Reading the interface of a minibinder against the ABM domain of NECAB2

The starting design is a 93-residue minibinder that lays its first helix across the target's beta sheet and runs a loop near its C terminus along a strand. The target is the ABM domain of human N-terminal EF-hand calcium-binding protein 2 (NECAB2). All structures and binding effects described here are computed, not measured.

Target sequence: QLVRQEMAVCPEQLSEFLDSLRQYLRGTTGVRNCFHITAVRLSDGFTFVIYEFWETEEAWKRHLQSPLCKAFRHVKVDTLSQPEALSRIL

Starting binder sequence: DLLMKVLAKLMLTILAIEELIERNGPEGISKNAKIIYKTAQKYYGKAKELEKLPKKERDKKLRRINKKFRKVQRENPEPLLEIFDPEDLKENN

The two are predicted to dock like this:
């Protein structure tokens, strides 16, 4: 299960977002059913894309309910300039 | 499963660089990103070839591929890629 997330960050809140992003990436890398996770920062400096590769859709859905994912989601509400764009690629 | 983790790492690296090409344009990616991209494509193919080997031998070769790829990433840094592989911390010293 491949997941792509795109996030546009308010410039004033970039530092808060980056701290949370790094915590999210570090924590998700340790999840057994996550094969790999990678983030890219676009050249505008404020748009980020995360690619996640999950063993199964069920593992990803369980992850959505985890404290790690909820903590990052809370920060996204406070730091993104618009709702994130999420897509799944099977 | 080490095979899937190595294949996923290589594939996501390829996808991340293709994102940079699409969104920033081909002139918007660094020479270092181009090297990482070509190397990731090469190692993805090599890692796929190991699928048929017995697990112990396959995993030994996969760890070697991963080590070589991480060396290429260290030698060709690209700040726009956020790589959070736990083994990268062990190799950066």
């Amino acid at each position: 299960q491949l997941v792509r997330q795109e996030m546009a960050v308010c410039p004033e809140q970039l530092s808060e977002f980056l701290d949370s992003l790094r915590q999210y990436l570090r924590g998700t890398t340790g999840v057994r059913n996550c094969f790999h996770i990678t983030a890219v920062r676009l050249s505008d400096g404020f748009t980020f894309v995360i690619y996640e590769f999950w063993e199964t859709e069920e593992a990803w859905k369980r992850h959505l309910q985890s404290p790690l994912c909820k903590a990052f989601r809370h920060v996204k509400v406070d730091t993104l300039s618009q709702p994130e764009a999420l897509s799944r690629i099977l | 499963d080490l095979l899937m983790k190595v294949l996923a790492k290589l594939m996501l690296t390829i996808l991340a660089i293709e994102e940079l090409i699409e969104r920033n344009g081909p002139e918007g990616i660094s020479k270092n990103a181009k090297i990482i991209y070509k190397t990731a494509q090469k190692y993805y193919g090599k890692a796929k070839e190991l699928e048929k080997l017995p697990k112990k031998e396959r995993d030994k070769k996969l760890r070697r591929i991963n080590k070589k790829f991480r060396k290429v990433q260290r030698e060709n840094p690209e700040p726009l890629l956020e790589i959070f592989d736990p083994e990268d911390l062990k190799e950066n010293n």

Along the binder helix, Met4, Lys5 and Ala8 gather around target Phe35, Leu12 rests on the sheet, and Glu19 pairs with target Arg4. In the binder loop, Leu80 and Glu82 form backbone hydrogen bonds with target Arg41 and Ala39. Each mutant is made from, and compared with, the best binder so far, called the reference.

What does changing Leu20 to Val do? The edit is predicted to be neutral and is not kept. Leucine rests against target Val40 and Leu42, which the shorter valine hardly reaches, so close packing here seems dispensable.

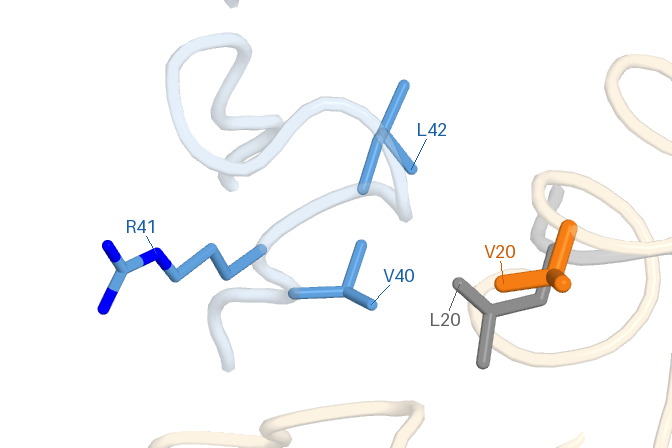
Leu20 to Val, with the old side chain in gray, the new in orange, and target Val40, Arg41 and Leu42 in blue. The close-ups each come from a single predicted structure, whose polar contacts are dashed; the text counts only contacts that most of the models share.

How does Met4 to Trp fare together with Phe84 to Val? Predicted affinity rises, and this mutant becomes the reference. Tryptophan, like methionine, lies against target Phe35, perhaps offering it a broader surface. In the loop, phenylalanine meets target Leu25, while valine also meets Arg26 and Thr29. Either edit could be responsible.

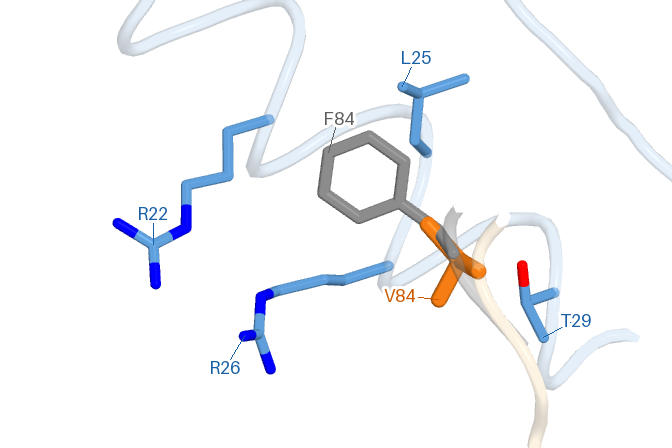
Phe84 to Val, beside target Leu25, Arg26 and Thr29.

What follows from Arg23 to Val with Asn24 to Tyr? The pair is predicted to be tolerated, leaving the reference unchanged. Arginine's salt bridge to target Glu6 and asparagine's hydrogen bonds to target Ser43 give way to simple packing against Ser43. Removing a positive charge near target Arg4 may offset those losses.

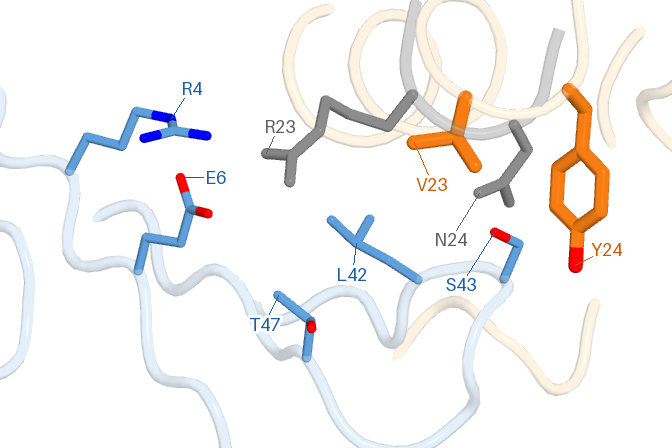
Arg23 to Val and Asn24 to Tyr, near target Arg4, Glu6, Leu42 and Ser43.

What about Lys5 to Arg with Asn24 to Asp? This mutant is predicted to bind better, and both edits are carried forward. Arginine keeps lysine's contact with target Phe35 and adds hydrogen bonds to the backbone of target Arg32 and Cys34, a job suited to its several donor groups. Aspartate still hydrogen bonds to target Ser43 but loses asparagine's bond to that residue's backbone. The contacts point toward Arg5, though neither edit is tested alone.

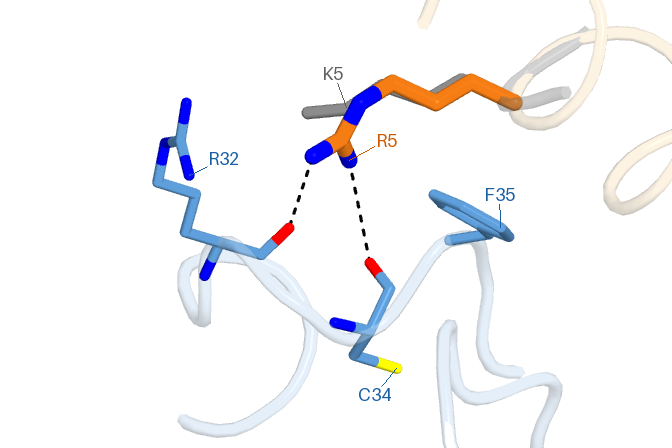
Lys5 to Arg, beside target Arg32, Cys34 and Phe35.

Does Trp4 to Met with Val84 to Tyr make a difference? Predicted affinity holds about level, and the reference stays. Both residues at position 4 touch target Phe35 and Phe53. Valine contacts only target Thr29 in this reference, and tyrosine adds Leu25 and Arg26, yet the wider contact brings the pair no net gain.

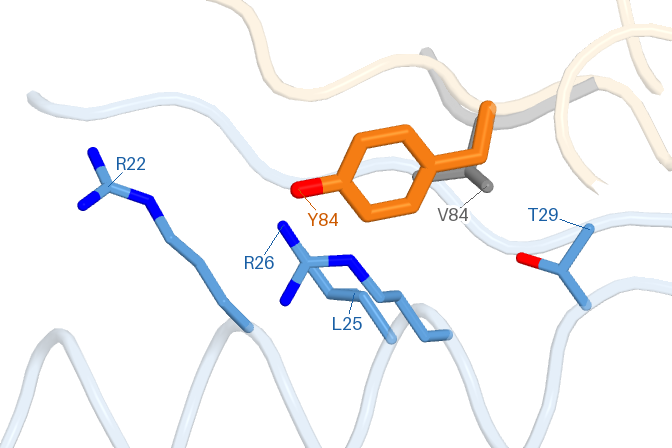
Val84 to Tyr, beside target Leu25, Arg26 and Thr29.

What happens on changing Leu12 to Phe? The edit is predicted to be severely damaging and is dropped. Leucine sits against target His36, Ile37, Tyr51 and Glu52. The mutant cannot be placed reliably on the target, so its contacts are unknown, but a larger, rigid ring plausibly prevents the helix from settling onto the sheet.

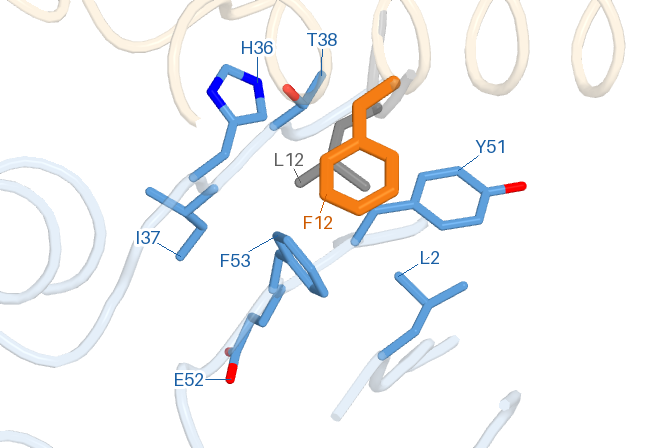
Leu12 to Phe, with target His36, Ile37, Tyr51 and Glu52.

How does Val84 to Phe fare alone? Predicted affinity falls slightly, so valine stays. The ring leaves target Thr29 for a largely hydrophobic patch that includes Leu18, Leu21, Leu25 and Phe48. Meanwhile binder Glu82 loses its backbone hydrogen bond to target Ala39, suggesting that burying the ring this way disturbs the loop's pairing with the strand.

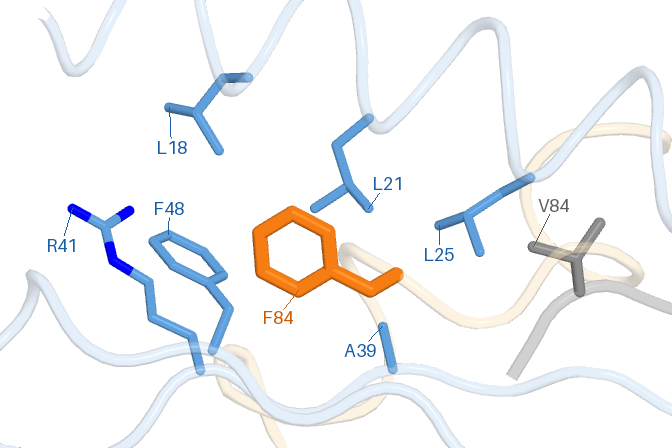
Val84 to Phe, with the old binder laid onto the new pose, near target Leu18, Leu21, Leu25 and Phe48.

What is the effect of Ile83 to Tyr? It is predicted to be neutral and is not retained. Isoleucine only grazes target His36 and Thr38, whereas tyrosine settles against Thr38. That firmer contact apparently adds little.

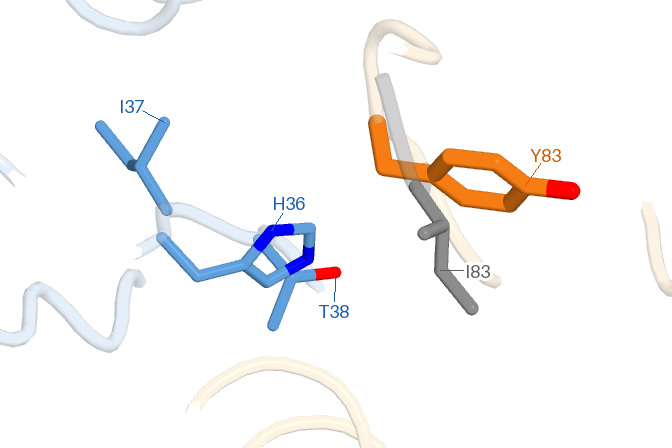
Ile83 to Tyr, beside target His36, Ile37 and Thr38.

What comes of Arg5 to Gln with Asn93 to Glu? The mutant is predicted to bind worse and is set aside. Glutamine loses the hydrogen bonds to the backbone of target Arg32 and Cys34 and most of the contact with Phe35. Glu93 gains a salt bridge to target Arg26 where asparagine has no steady partner. Losing arginine is the likelier cause, although the edits are not separated.

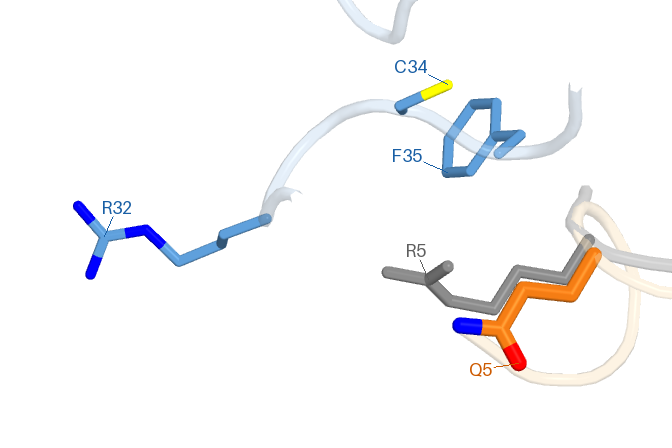
Arg5 to Gln, beside target Arg32, Cys34 and Phe35.

How does Glu19 to Asp do alongside Lys31 to Pro? The calculation shows no real preference, so the reference stands. Aspartate preserves the salt bridge to target Arg4 and the hydrogen bond to Tyr51, while giving up contact with Val40 and Val49. The polar links may be enough here. Position 31, in the binder's second helix, has no lasting target contact either way.

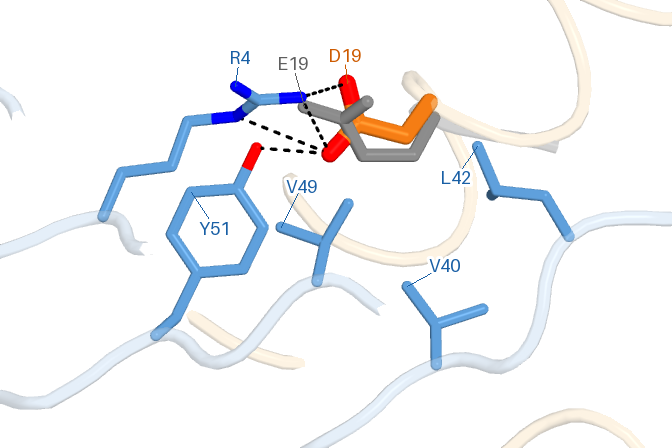
Glu19 to Asp, near target Arg4, Val40, Val49 and Tyr51.

What does Glu82 to Ile do? It is predicted to be slightly advantageous and enters the reference. Isoleucine keeps the backbone hydrogen bond to target Ala39 and the contacts with Leu25 and Ala39, and also reaches Phe48. A hydrocarbon side chain probably suits this nonpolar patch better than a carboxylate, which is costly to remove from water.

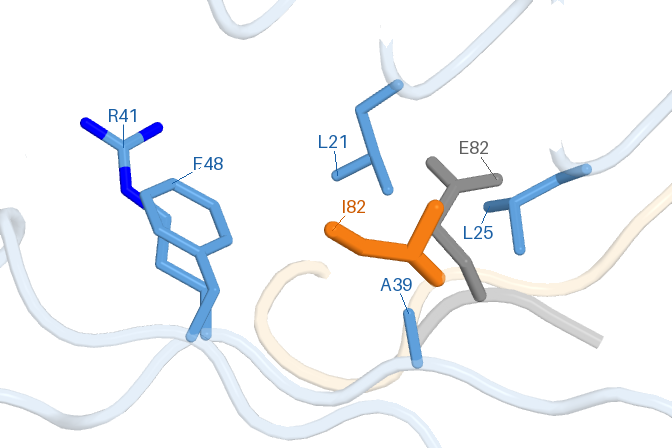
Glu82 to Ile, among target Leu25, Ala39 and Phe48.

What results from Arg23 to Glu with Val84 to Phe? Predicted binding is about the same, and neither edit is kept. Glutamate trades the salt bridge to target Glu6 for hydrogen bonds to Ser43 and the Asp44 backbone, and swaps one like-charged target neighbor, Arg4, for another, Asp44. Phenylalanine adds target Arg22 to the Leu25, Arg26 and Thr29 that valine now touches.

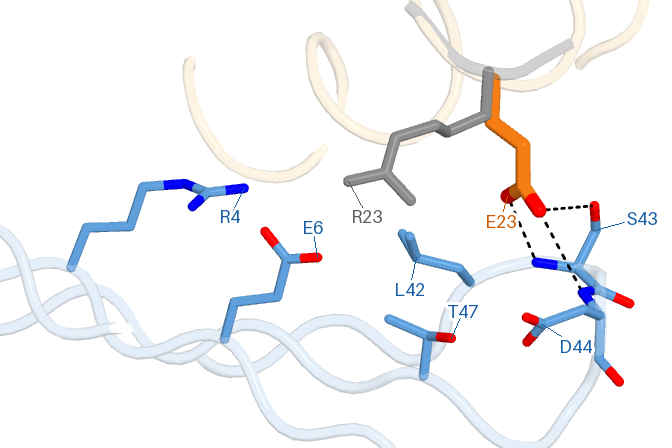
Arg23 to Glu, near target Arg4, Glu6, Ser43 and Asp44.

And Leu12 to Gly with Val84 to Phe? The combination is predicted to be tolerated, without replacing the reference. Glycine gives up leucine's packing on the sheet and only brushes target Thr38 and Phe53, while phenylalanine keeps valine's partners. Binder Asp1 gains a contact with target Phe35, but the contacts do not clearly explain why losing leucine costs so little.

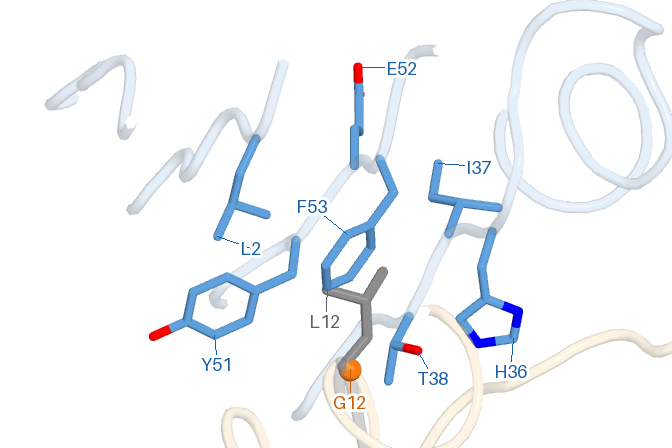
Leu12 to Gly, with target His36, Thr38, Tyr51 and Phe53.

Does Ile83 to Thr matter? Predicted affinity scarcely moves, and isoleucine stays. It has no steady target contact in this reference, and threonine only skims target Thr38, so this side chain seems peripheral.

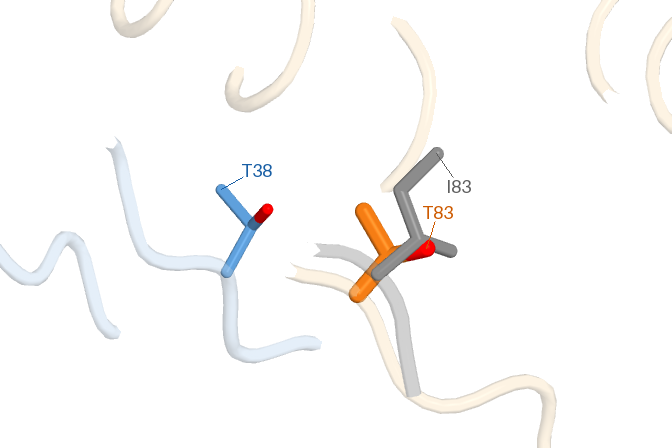
Ile83 to Thr, beside target Thr38.

How does Leu80 to Asn fare with Val84 to Tyr? The pair is predicted to be neutral and is not adopted. Asparagine retains leucine's contact and backbone hydrogen bond with target Arg41, a bond that needs no particular side chain. Tyrosine meets target Leu25, Arg26 and Thr29, just as valine does.

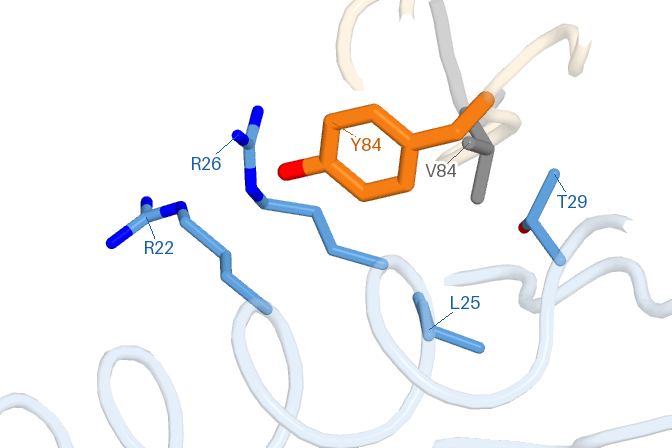
Val84 to Tyr, near target Arg22, Leu25, Arg26 and Thr29.

What if Leu80 to Asn comes with Lys55 to Ser? Predicted binding is essentially unchanged, as is the reference. Position 55, in the binder's third helix, makes no steady target contact before or after, and the backbone bond from position 80 to target Arg41 again survives.

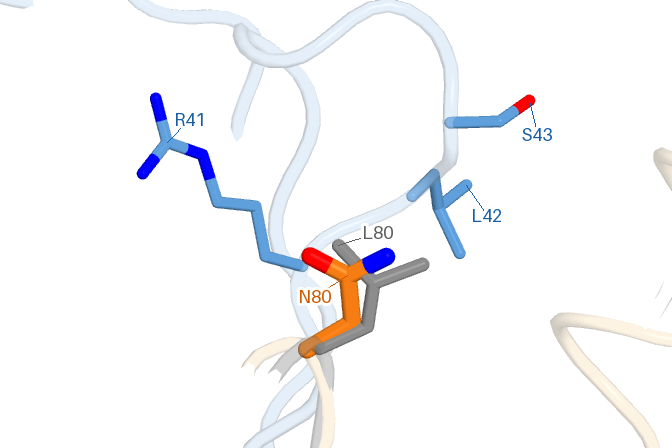
Leu80 to Asn, beside target Arg41, Leu42 and Ser43.

What does Leu80 to Asn give with Val84 to Phe? The mutant is neither favored nor disfavored by the calculation, and the reference holds. Asparagine maintains the pairing with target Arg41, while phenylalanine extends valine's contacts to target Arg22 without evident reward.

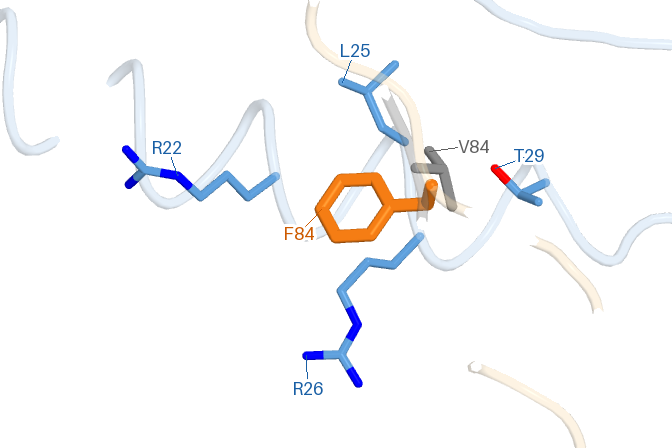
Val84 to Phe, near target Arg22, Leu25, Arg26 and Thr29.

How does Val84 to Phe fare alone, now that the binder carries Ile82? It is predicted to be neutral, and valine remains. The ring keeps valine's partners and adds target Arg22, and its backbone hydrogen bonds to target Thr29. It stays out of the patch around target Phe48, perhaps because Ile82 fills that space, which could explain why the earlier slight penalty disappears.

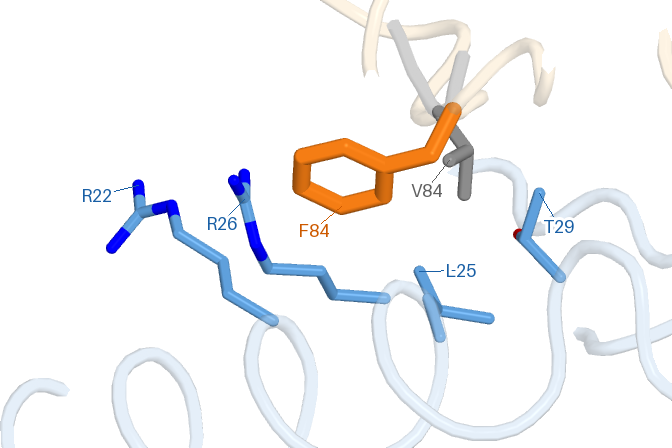
Val84 to Phe, with target Arg22, Leu25, Arg26 and Thr29.

What does Leu12 to Gly do by itself? The edit is predicted to be tolerated, though it is not kept. Contacts with target His36, Ile37, Tyr51 and Glu52 give way to faint ones with Thr38 and Phe53. Set beside the phenylalanine result, this suggests that excess bulk matters far more here than lost packing.

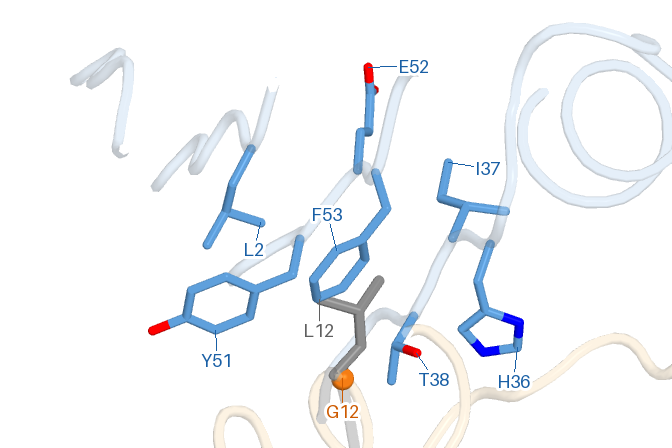
Leu12 to Gly, near target His36, Ile37, Thr38, Tyr51, Glu52 and Phe53.

The best design overall carries Met4 to Trp, Lys5 to Arg, Asn24 to Asp, Glu82 to Ile and Phe84 to Val. It is predicted to bind far better than the start, with a confidently modelled interface.

Its sequence is: DLLWRVLAKLMLTILAIEELIERDGPEGISKNAKIIYKTAQKYYGKAKELEKLPKKERDKKLRRINKKFRKVQRENPEPLLIIVDPEDLKENN

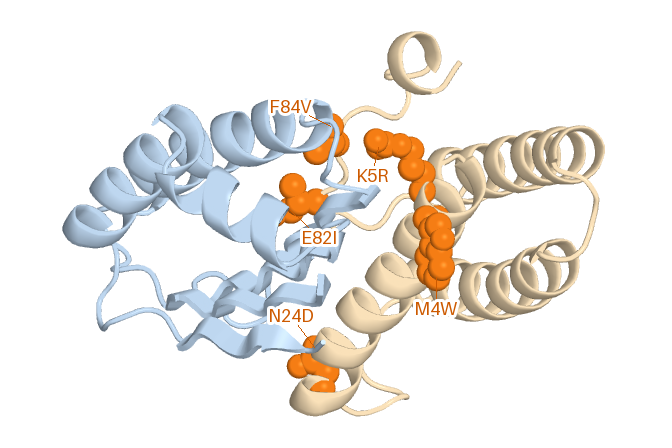
The whole final complex, with the target in pale blue, the binder in pale orange and the side chains that differ from the start as orange spheres.

Against this target, the predictions favor a helix lying across the sheet and a loop paired through its backbone with target Ala39 and Arg41. On the helix, they favor arginine at position 5, reaching the target backbone beside Phe35, although that evidence comes from paired edits. Tryptophan or methionine at position 4 covers the same target ring, and either acidic residue at position 19 engages target Arg4 and Tyr51. Position 12 accepts leucine or glycine, and positions 20, 23 and 24 tolerate the alternatives tried.

In the loop, the predictions slightly favor hydrophobic isoleucine at position 82, facing target Leu25 and Phe48. Valine suffices at position 84, and the side chains at 80 and 83 appear to matter little. What they disfavor is a bulky ring at position 12 above all, and probably also losing the hydrogen bonds of Arg5 or gaining side-chain packing at the expense of the loop's backbone pairing.